Nanobody substitutions at a helix and loop surface of yeast DYN3

The nanobody covered a patch of helices and loops on DYN3, the cytoplasmic dynein intermediate light chain of Saccharomyces cerevisiae, where nonpolar side chains lay among charged and polar ones. All structures and binding effects described here were inferred by computation, not measured.

Target sequence: MDNCNAWDKLLSQNESTINSTETATITAIIYSPSSKTLHQFINICFPEGSNSILDTTLINYATIGWTNDLKENYSVDVYTLIRNTDDALDLLKPFLQEHSSKVRWLILLDWTLNDQKLWLNELSYAFNKIKQLNDDNEFSVWCLNSGEILNLQRHTTVWQSVHIDFILQTLRSFCYFNDSSLFYICEDHTEEKREEAQRLKYQELLKHFCEDRDMKDHIEMVKRSEILIPKGCDSIGLIKTVDERFEPTEVKEQHFLARYMDFIPTIDKIREDRKTTSGIDLDKLYPLEVFKVNIQEELGKMFAKYRENSRI

Starting nanobody: QVQLQESGGGLVQPGGSLRLSCAASGFTFSSYTMHWVRQAPEKGLEWVSVISGYGGHKYYKDSVKGRFTVSRDNAKNTLYLQMNSLKPEDAAQYYCATRGDSYGSDYDYRGQGTQVTVSS

Structure prediction before any mutation:
């Protein structure tokens, strides 16, 4: 039972009243910054989709069957969407307007794309747009290639622990206030057995997320490249354990976006490309002149003082 | 140089209590989030507790919540872990740890550890 075709989905929905013997249907939408990121996510977390989901198109659809660890069978209707234009989410509008069940959103970020300055705006846009398009949503943010955190610190002079912590506290705060899960996907490619175990863990996590199951066994809030925070498991106090000077409630404020973008190390080439291709003019949506406070300098001074002590 | 030295381990009966200490030097202690981690034989390093630099925010692994209390005295550059109602599964080498700010893992700096043994 490797695939459920669209005909099986239609028959299940047309009969609408689900008895205890029928396979439950899950609708999932994977919203990815690139085809490469999407392909990596599927290979790591969702191998059941590897044969059915093509990575050559802006939007794709497949019906995938899976069996969970309790031997329960599910039929998963998977949509994949690459965000490379302003209108990407609008391509789902006809489907979402006719859909009456919960949609599970897997919003992908990728540490290797050098676009971290844009993440908060991309998430804010995506969550707001999705809430306008559909009423019943379950959100998750999946940050792929989080092992890059160590490489950024090791192989550049511009990335420091304070930047990594600031991004983490921002993402945790955003997800906390938007009732979203946050998952970092980190693979160790140096040992095949360990890589396999990591993949099985992420595959189980995905199924638990989609099936609305308890994910408490998968919580990781301390190891910064391996963060796993299911919806409802975080708090303002927990977020502040990373750095008390960060104020989680500010993430909701309009002026915070400018502070975030100014503080994160440059990715100017990619940021400019995304601004022009996304159709969202960040300068218009979040004009820096309106919130012209040198927040990056002030935060940098605070964190620089923190680092100036004789660690060197 | 950053230096961390754990102490206060020992042998206790199940249900007993221990207080671990970690003396810190070579850095501005009050500016750093501190962690307690532990390692049992043939197991990986397991996170136990975290406390923010000023001590206002604390978090615990679920299996120790309600039994362990992390605290710090920034005037003495000392981190503490009060362990109550100890169980055989708490037996491990305990380390205090903090992160480096340039390269490496989440626990770049840690001490030699202190052994906690719980007789079964």
């Amino acid at each position: 039972m490797d695939n459920c075709n669209a005909w099986d989905k239609l028959l299940s929905q047309n009969e609408s009243t689900i008895n205890s013997t029928e396979t439950a249907t899950i609708t999932a939408i994977i919203y990815s910054p690139s085809s490469k990121t999407l392909h990596q996510f599927i290979n790591i977390c969702f191998p059941e989709g590897s044969n059915s989901i093509l990575d050559t198109t802006l939007i794709n659809y497949a019906t995938i069957g899976w069996t969970n660890d309790l031997k329960e069978n599910y039929s998963v209707d998977v949509y994949t969407l690459i965000r490379n234009t302003d209108d990407a989410l609008d391509l789902l509008k006809p489907f979402l307007q006719e859909h009456s069940s919960k949609v599970r959103w897997l919003i992908l970020l990728d540490w290797t794309l050098n676009d971290q300055k844009l993440w908060l705006n991309e998430l804010s846009y995506a969550f707001n747009k999705i809430k306008q398009l559909n009423d019943d949503n379950e959100f998750s943010v999946w940050c792929l290639n989080s092992g890059e955190i160590l490489n950024l610190q090791r192989h550049t002079t511009v990335w420091q622990s304070v930047h990594i912590d600031f991004i983490l506290q921002t993402l945790r705060s955003f997800c906390y206030f938007n009732d979203s899960s946050l998952f970092y996907i980190c693979e160790d490619h140096t040992e095949e057995k360990r890589e396999e175990a990591q993949r099985l863990k992420y595959q189980e996590l995905l199924k638990h997320f989609c099936e609305d199951r308890d994910m408490k066994d998968h919580i990781e809030m301390v190891k910064r490249s391996e963060i796993l925070i299911p919806k409802g498991c975080d708090s303002i106090g927990l977020i502040k354990t990373v750095d008390e000077r960060f104020e989680p409630t500010e993430v909701k404020e309009q002026h915070f976006l400018a502070r975030y973008m100014d503080f994160i190390p440059t990715i100017d080439k990619i940021r400019e490309d995304r601004k022009t291709t996304s159709g969202i003019d960040l300068d218009k949506l979040y004009p820096l002149e309106v919130f012209k406070v040198n927040i990056q300098e002030e935060l940098g001074k605070m964190f620089a003082k923190y680092r100036e002590n004789s660690r060197i | 140089q950053v230096q961390l030295q754990e102490s206060g381990g020992g042998l206790v009966q199940p249900g007993g209590s221990l207080r671990l200490s970690c003396a810190a030097s070579g850095f501005t202690f009050s500016s750093y989030t501190m962690h307690w981690v532990r390692q049992a034989p043939e197991k990986g390093l397991e996170w136990v507790s975290v406390i923010s630099g000023y001590g206002g925010h604390k978090y615990y692994k679920d299996s120790v919540k309600g039994r362990f209390t992390v605290s710090r005295d920034n005037a003495k550059n000392t981190l503490y872990l009060q362990m109550n109602s100890l169980k055989p599964e708490d037996a491990a080498q305990y380390y205090c740890a903090t992160r480096g700010d340039s390269y490496g893992s989440d626990y770049d700096y840690r001490g030699q550890g202190t052994q906690v043994t719980v007789s079964s």

Numbering is sequential along each chain and follows no antibody scheme. At the start, the binder's CDR2 lay against target T241 and E244, its framework residue W47 rested on target V222, and its CDR3 reached target residues including R154, S161 and R224. Each trial was built on, and compared with, the best variant so far, called the working design.

Trial 1, V50Q+D101Q, ranked lower than the start. Binder V50 in CDR2 had packed against target T241, while D101 in CDR3 had only grazed target Q160 and S161. The variant could not be placed reliably. A longer, polar glutamine may have fitted poorly beside target T241, but the two substitutions were not separated.

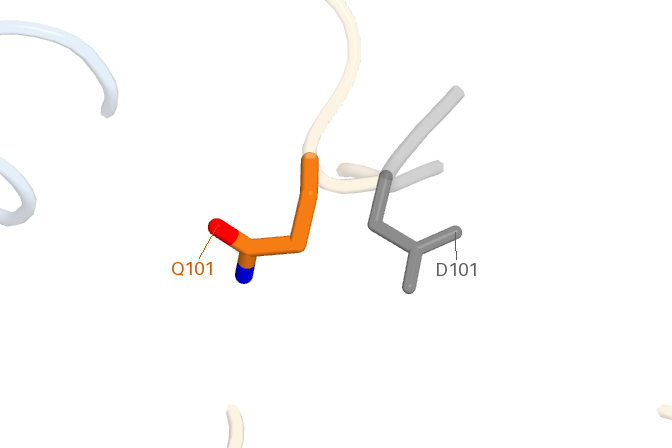
D101Q with the old binder laid onto the new pose, the old side chain gray and the new one orange; target residues, blue in close-ups, are too distant to be drawn here. Here and below, any dashes link polar atoms that lie close in one sampled model; only those that persist from model to model count as bonds in the text.

Trial 2, H35Y+V50T, ranked far higher and became the working design. In CDR1, binder H35 had hardly reached target V222, whereas the larger tyrosine packed against it. Binder T50 kept only light contact with target V222 and T241. The pose also shifted, bringing binder Y59 onto target V222 and letting the backbone of binder S105 hydrogen-bond to target R224. Better aromatic cover of the nonpolar valine was a plausible cause, though the gain belonged to the pair.

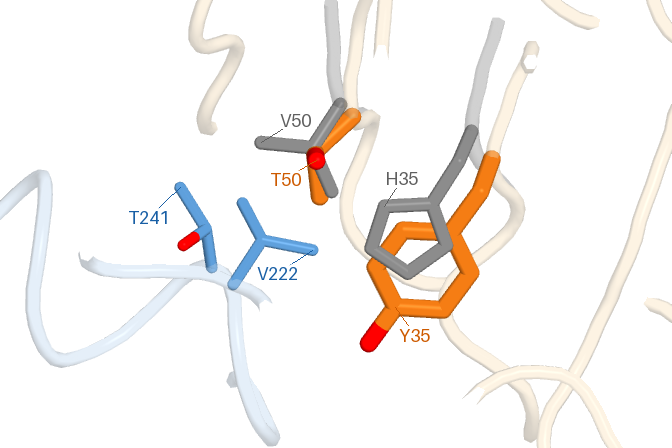
H35Y+V50T beside target V222 and T241.

In trial 3, Y35H+Y107H, predicted affinity was far lower. Both binder tyrosines, one in CDR1 and one in CDR3, had leaned on target V222. Smaller, more polar histidines probably covered it less well, although no dependable pose emerged to show this.

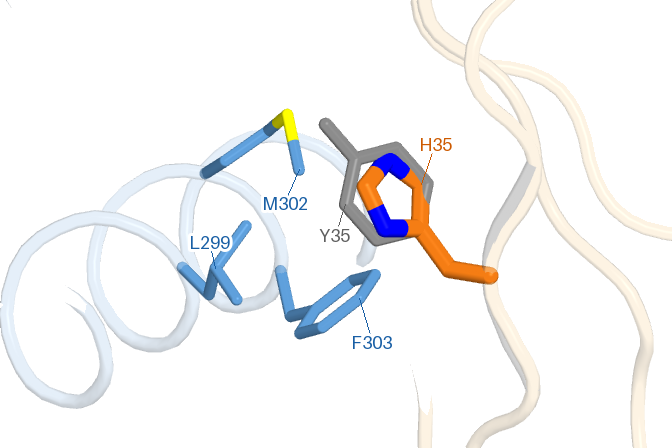
Y35H with target L299, M302 and F303, the old binder overlaid on the new pose.

Trial 4, T33S, was computed to be strongly unfavorable. Binder T33 in CDR1 had hydrogen-bonded to the backbone of target T241 and V242, and with serine the binding geometry became uncertain. Serine keeps the hydroxyl but lacks the methyl group, which suggested that threonine's branched shape held the hydroxyl in position.

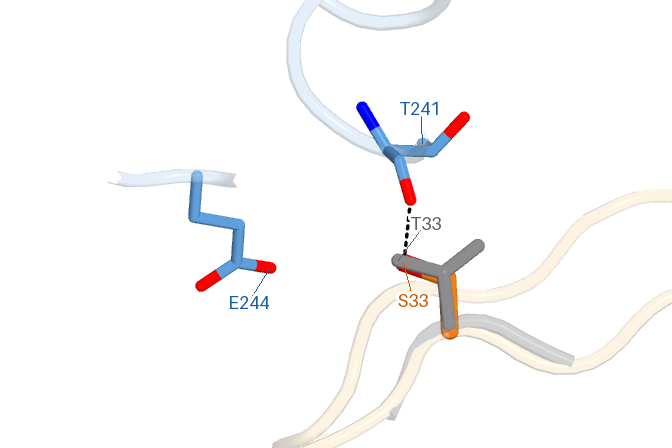
T33S with target T241 and E244, the old binder overlaid on the new pose.

Trial 5, Y35H+G53T, was expected to reduce affinity sharply. It again removed the tyrosine from target V222, and it added a branched side chain at binder G53, which had just brushed target E244. Lost packing or a crowded CDR2 loop could have been responsible, but the modelled complex was too uncertain to say.

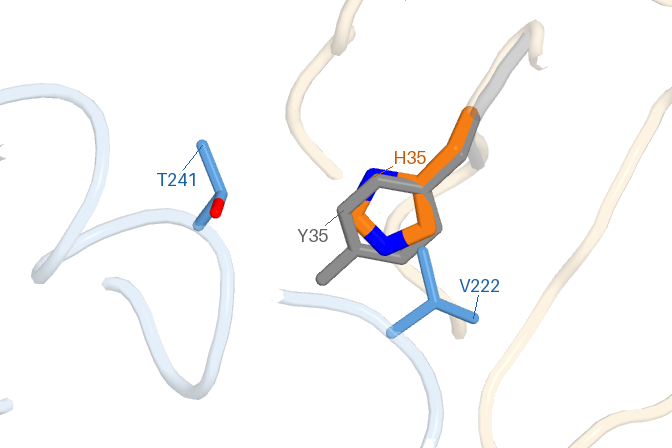
Y35H with target V222 and T241, the old binder overlaid on the new pose.

Trial 6, Y35H+Y107W, ranked far lower. Both tyrosines on target V222 were replaced, and no trustworthy pose resulted. A larger ring at binder position 107 did not rescue a design carrying H35. The shared substitution in trials 3, 5 and 6 pointed to binder Y35 as important, although it was never changed alone.

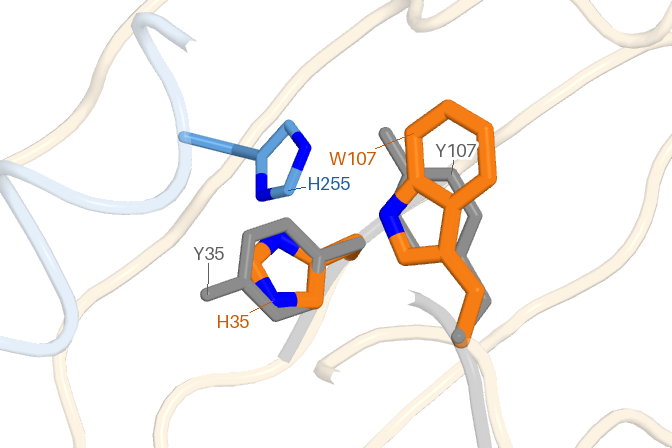
Y35H+Y107W with target H255, the old binder overlaid on the new pose.

Trial 7, G56K+H57Y, was computed to be favorable, and both CDR2 substitutions were carried forward. Binder Y57 lay against target G237, K240, T241 and E244, as the histidine had, and K56, like the glycine, only skimmed target E244. The contacts therefore did not explain the gain. The larger ring may have fitted the helix better, or the lysine may have been drawn loosely toward the glutamate.

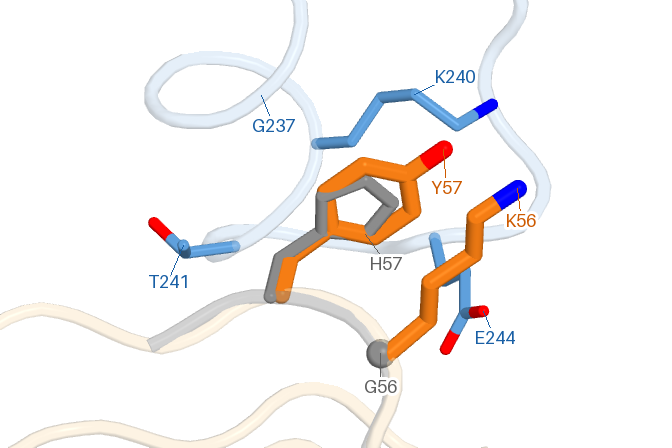
G56K+H57Y beside target G237, K240, T241 and E244.

Trial 8, T50S+D108E, left predicted affinity about the same, so the working design stood. Binder T50 had lightly touched target V222 and T241, and binder D108 in CDR3 had formed a salt bridge with target R224. Neither replacement held a steady contact. Binder Y107 also left target V222, while the backbone of binder G104 gained a hydrogen bond to target R224. Perhaps that bond offset the losses, or the lost contacts were worth little.

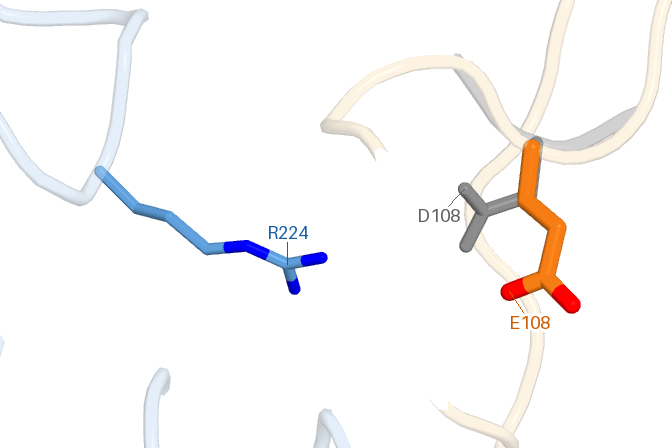
D108E beside target R224.

For trial 9, S52K+K58S, predicted affinity was much lower. In CDR2, binder S52 had sat against target E244 and hydrogen-bonded to it, while K58 had scarcely met target T241. The variant's placement was unreliable. Although lysine complements glutamate in charge, it may have been too long for a site occupied by a small hydroxyl.

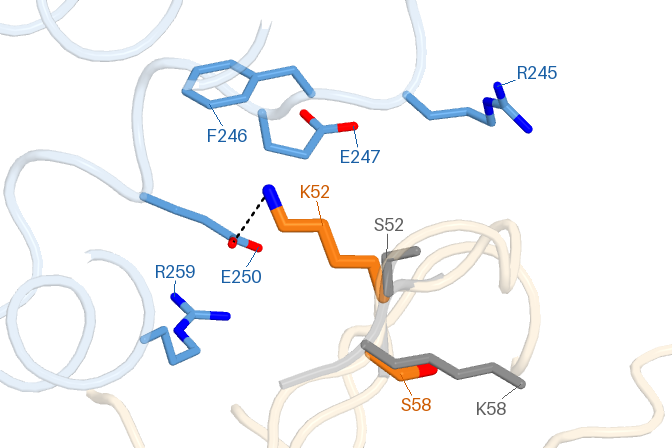
S52K+K58S with target R245, F246, E247, E250 and R259, the old binder overlaid on the new pose.

Trial 10, G53K+Y57F, ranked far lower. Binder position 53 gained a long side chain near target E244, and the ring that had covered target G237, K240, T241 and E244 lost its hydroxyl. No convincing pose remained. As in trial 5, CDR2 may have needed glycine's small size or flexibility, but a role for the hydroxyl could not be excluded.

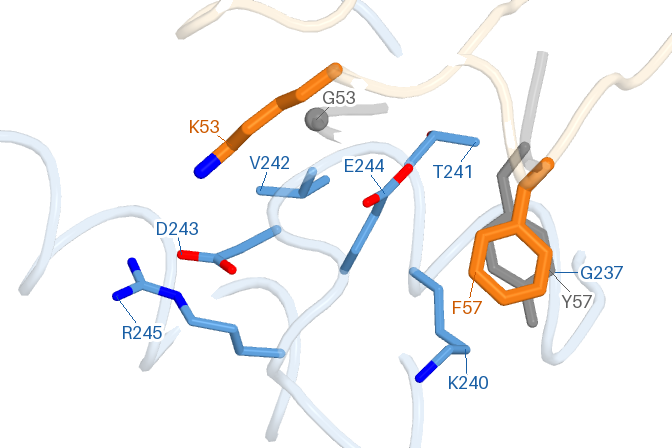
G53K+Y57F beside target G237 and the stretch from K240 to R245.

Trial 11, Y54S, was expected to enhance affinity and entered the working design. Binder Y54 in CDR2 had rested against target E244 and bonded to it through the backbone. Serine kept the backbone hydrogen bond and added one from its side chain. The carboxylate seemed better served by a nearby hydroxyl than by an aromatic ring.

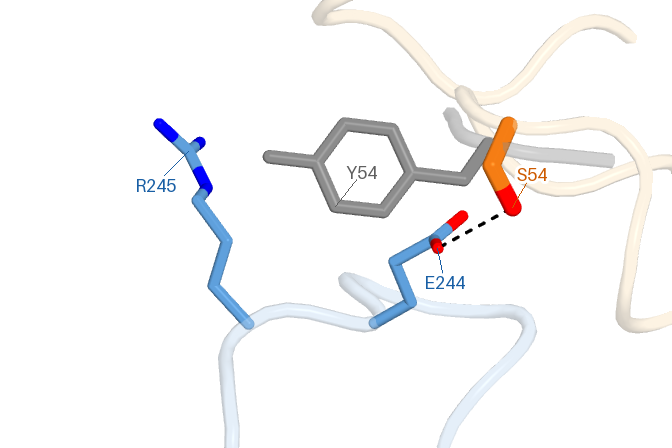
Y54S beside target E244 and R245.

Trial 12, R99W+D101T, was computed to be unfavorable. Binder R99 in CDR3 had hydrogen-bonded to the backbone of target V222 while lying against the similarly charged target R224. Tryptophan kept the packing and removed the like-charge pairing, but lost the bond, and binder T101 stayed marginal, as the aspartate had been. Binder D106 also lost its bond to the backbone of target R224. New hydrogen bonds, from binder Y35 and Y103 to target R224 and from the binder G104 backbone to target R154, apparently did not compensate.

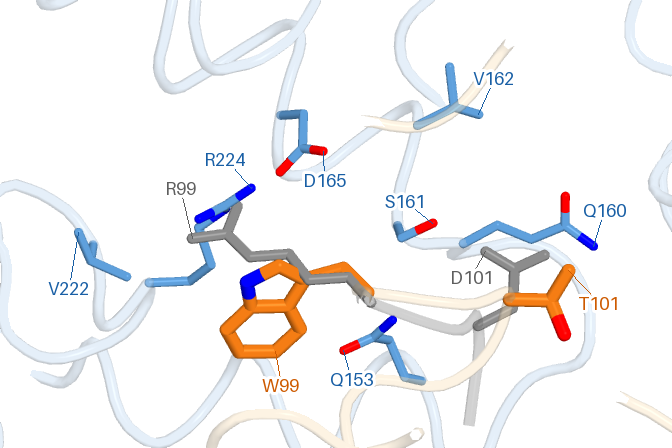
R99W+D101T beside target Q153, Q160, S161, V162, D165, V222 and R224.

With S54Y+Y59L in trial 13, predicted affinity was far lower. Binder position 54 gave up its side-chain bond to target E244. Binder Y59 had packed against target M221, V222 and L238, which leucine only grazed. Binder Y35 and Y107 also came off target V222, and binder D106 off target K223, while binder Y32 and D101 gained contacts with target L282 and Q160, respectively. The drop exceeded the gain in trial 11, suggesting that losing the ring at position 59 added to the cost.

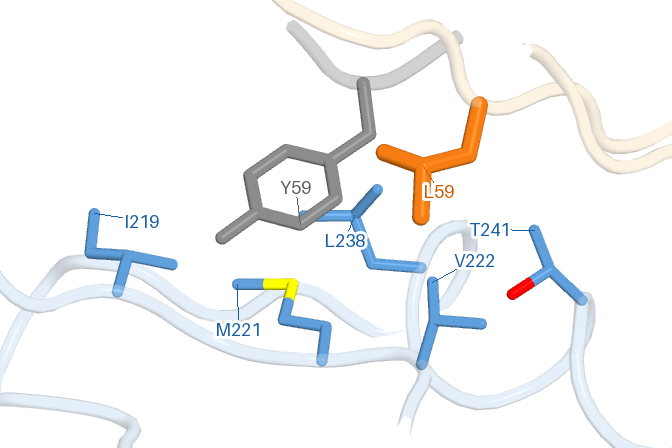
Y59L beside target I219, M221, V222, L238 and T241.

Trial 14, Y57S+D106Q, was expected to reduce affinity greatly. Binder D106 in CDR3 had packed against target K223 and held target R224 through a salt bridge and a bond to its backbone. Neutral glutamine cannot form that bridge, and serine is too small to cover the target helix as binder Y57 had. Either loss could have mattered, and the new pose was too doubtful to interpret.

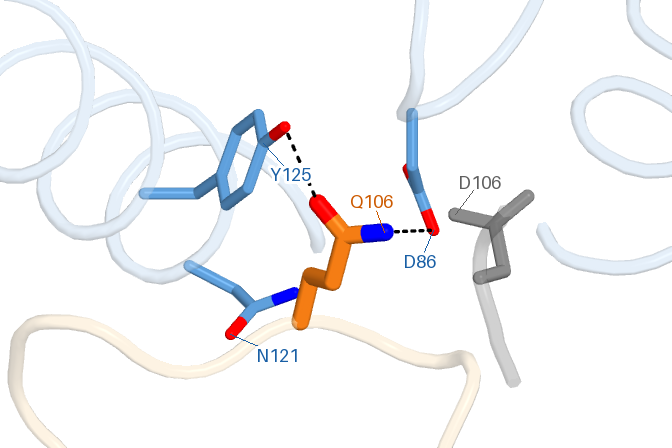
D106Q with target D86, N121 and Y125, the old binder overlaid on the new pose.

The best design overall came from trial 11. It carried H35Y+V50T+Y54S+G56K+H57Y, ranked far higher than the start, and had a confidently predicted interface.

Final nanobody: QVQLQESGGGLVQPGGSLRLSCAASGFTFSSYTMYWVRQAPEKGLEWVSTISGSGKYKYYKDSVKGRFTVSRDNAKNTLYLQMNSLKPEDAAQYYCATRGDSYGSDYDYRGQGTQVTVSS

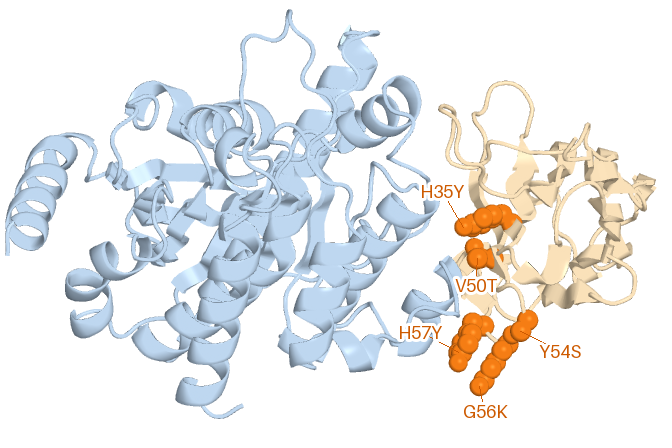
The whole final complex, with the target pale blue, the binder pale orange and the side chains that differ from the start as orange spheres.

The predictions favored aromatic cover for the target's nonpolar patch, with binder Y35, W47, Y59 and Y107 around target V222 and Y59 extending to target M221 and L238. Binder Y57 supplied another ring along the helix at target G237 to T241. Near target E244 they favored small hydrogen-bonding residues, namely binder S52, G53 and S54, along with threonine at binder position 33 to meet the backbone of target T241 and V242. Around target R224, the preferred design kept binder R99 and an acidic D106, whereas the salt bridge from binder D108 appeared dispensable.

The predictions argued against serine at binder position 33 and preferred serine to tyrosine at 54. Less certainly, because these substitutions came in pairs, they disfavored shrinking the tyrosines at 35, 57 and 59, enlarging the residues at 50, 52 and 53, and removing the charges at 99 and 106.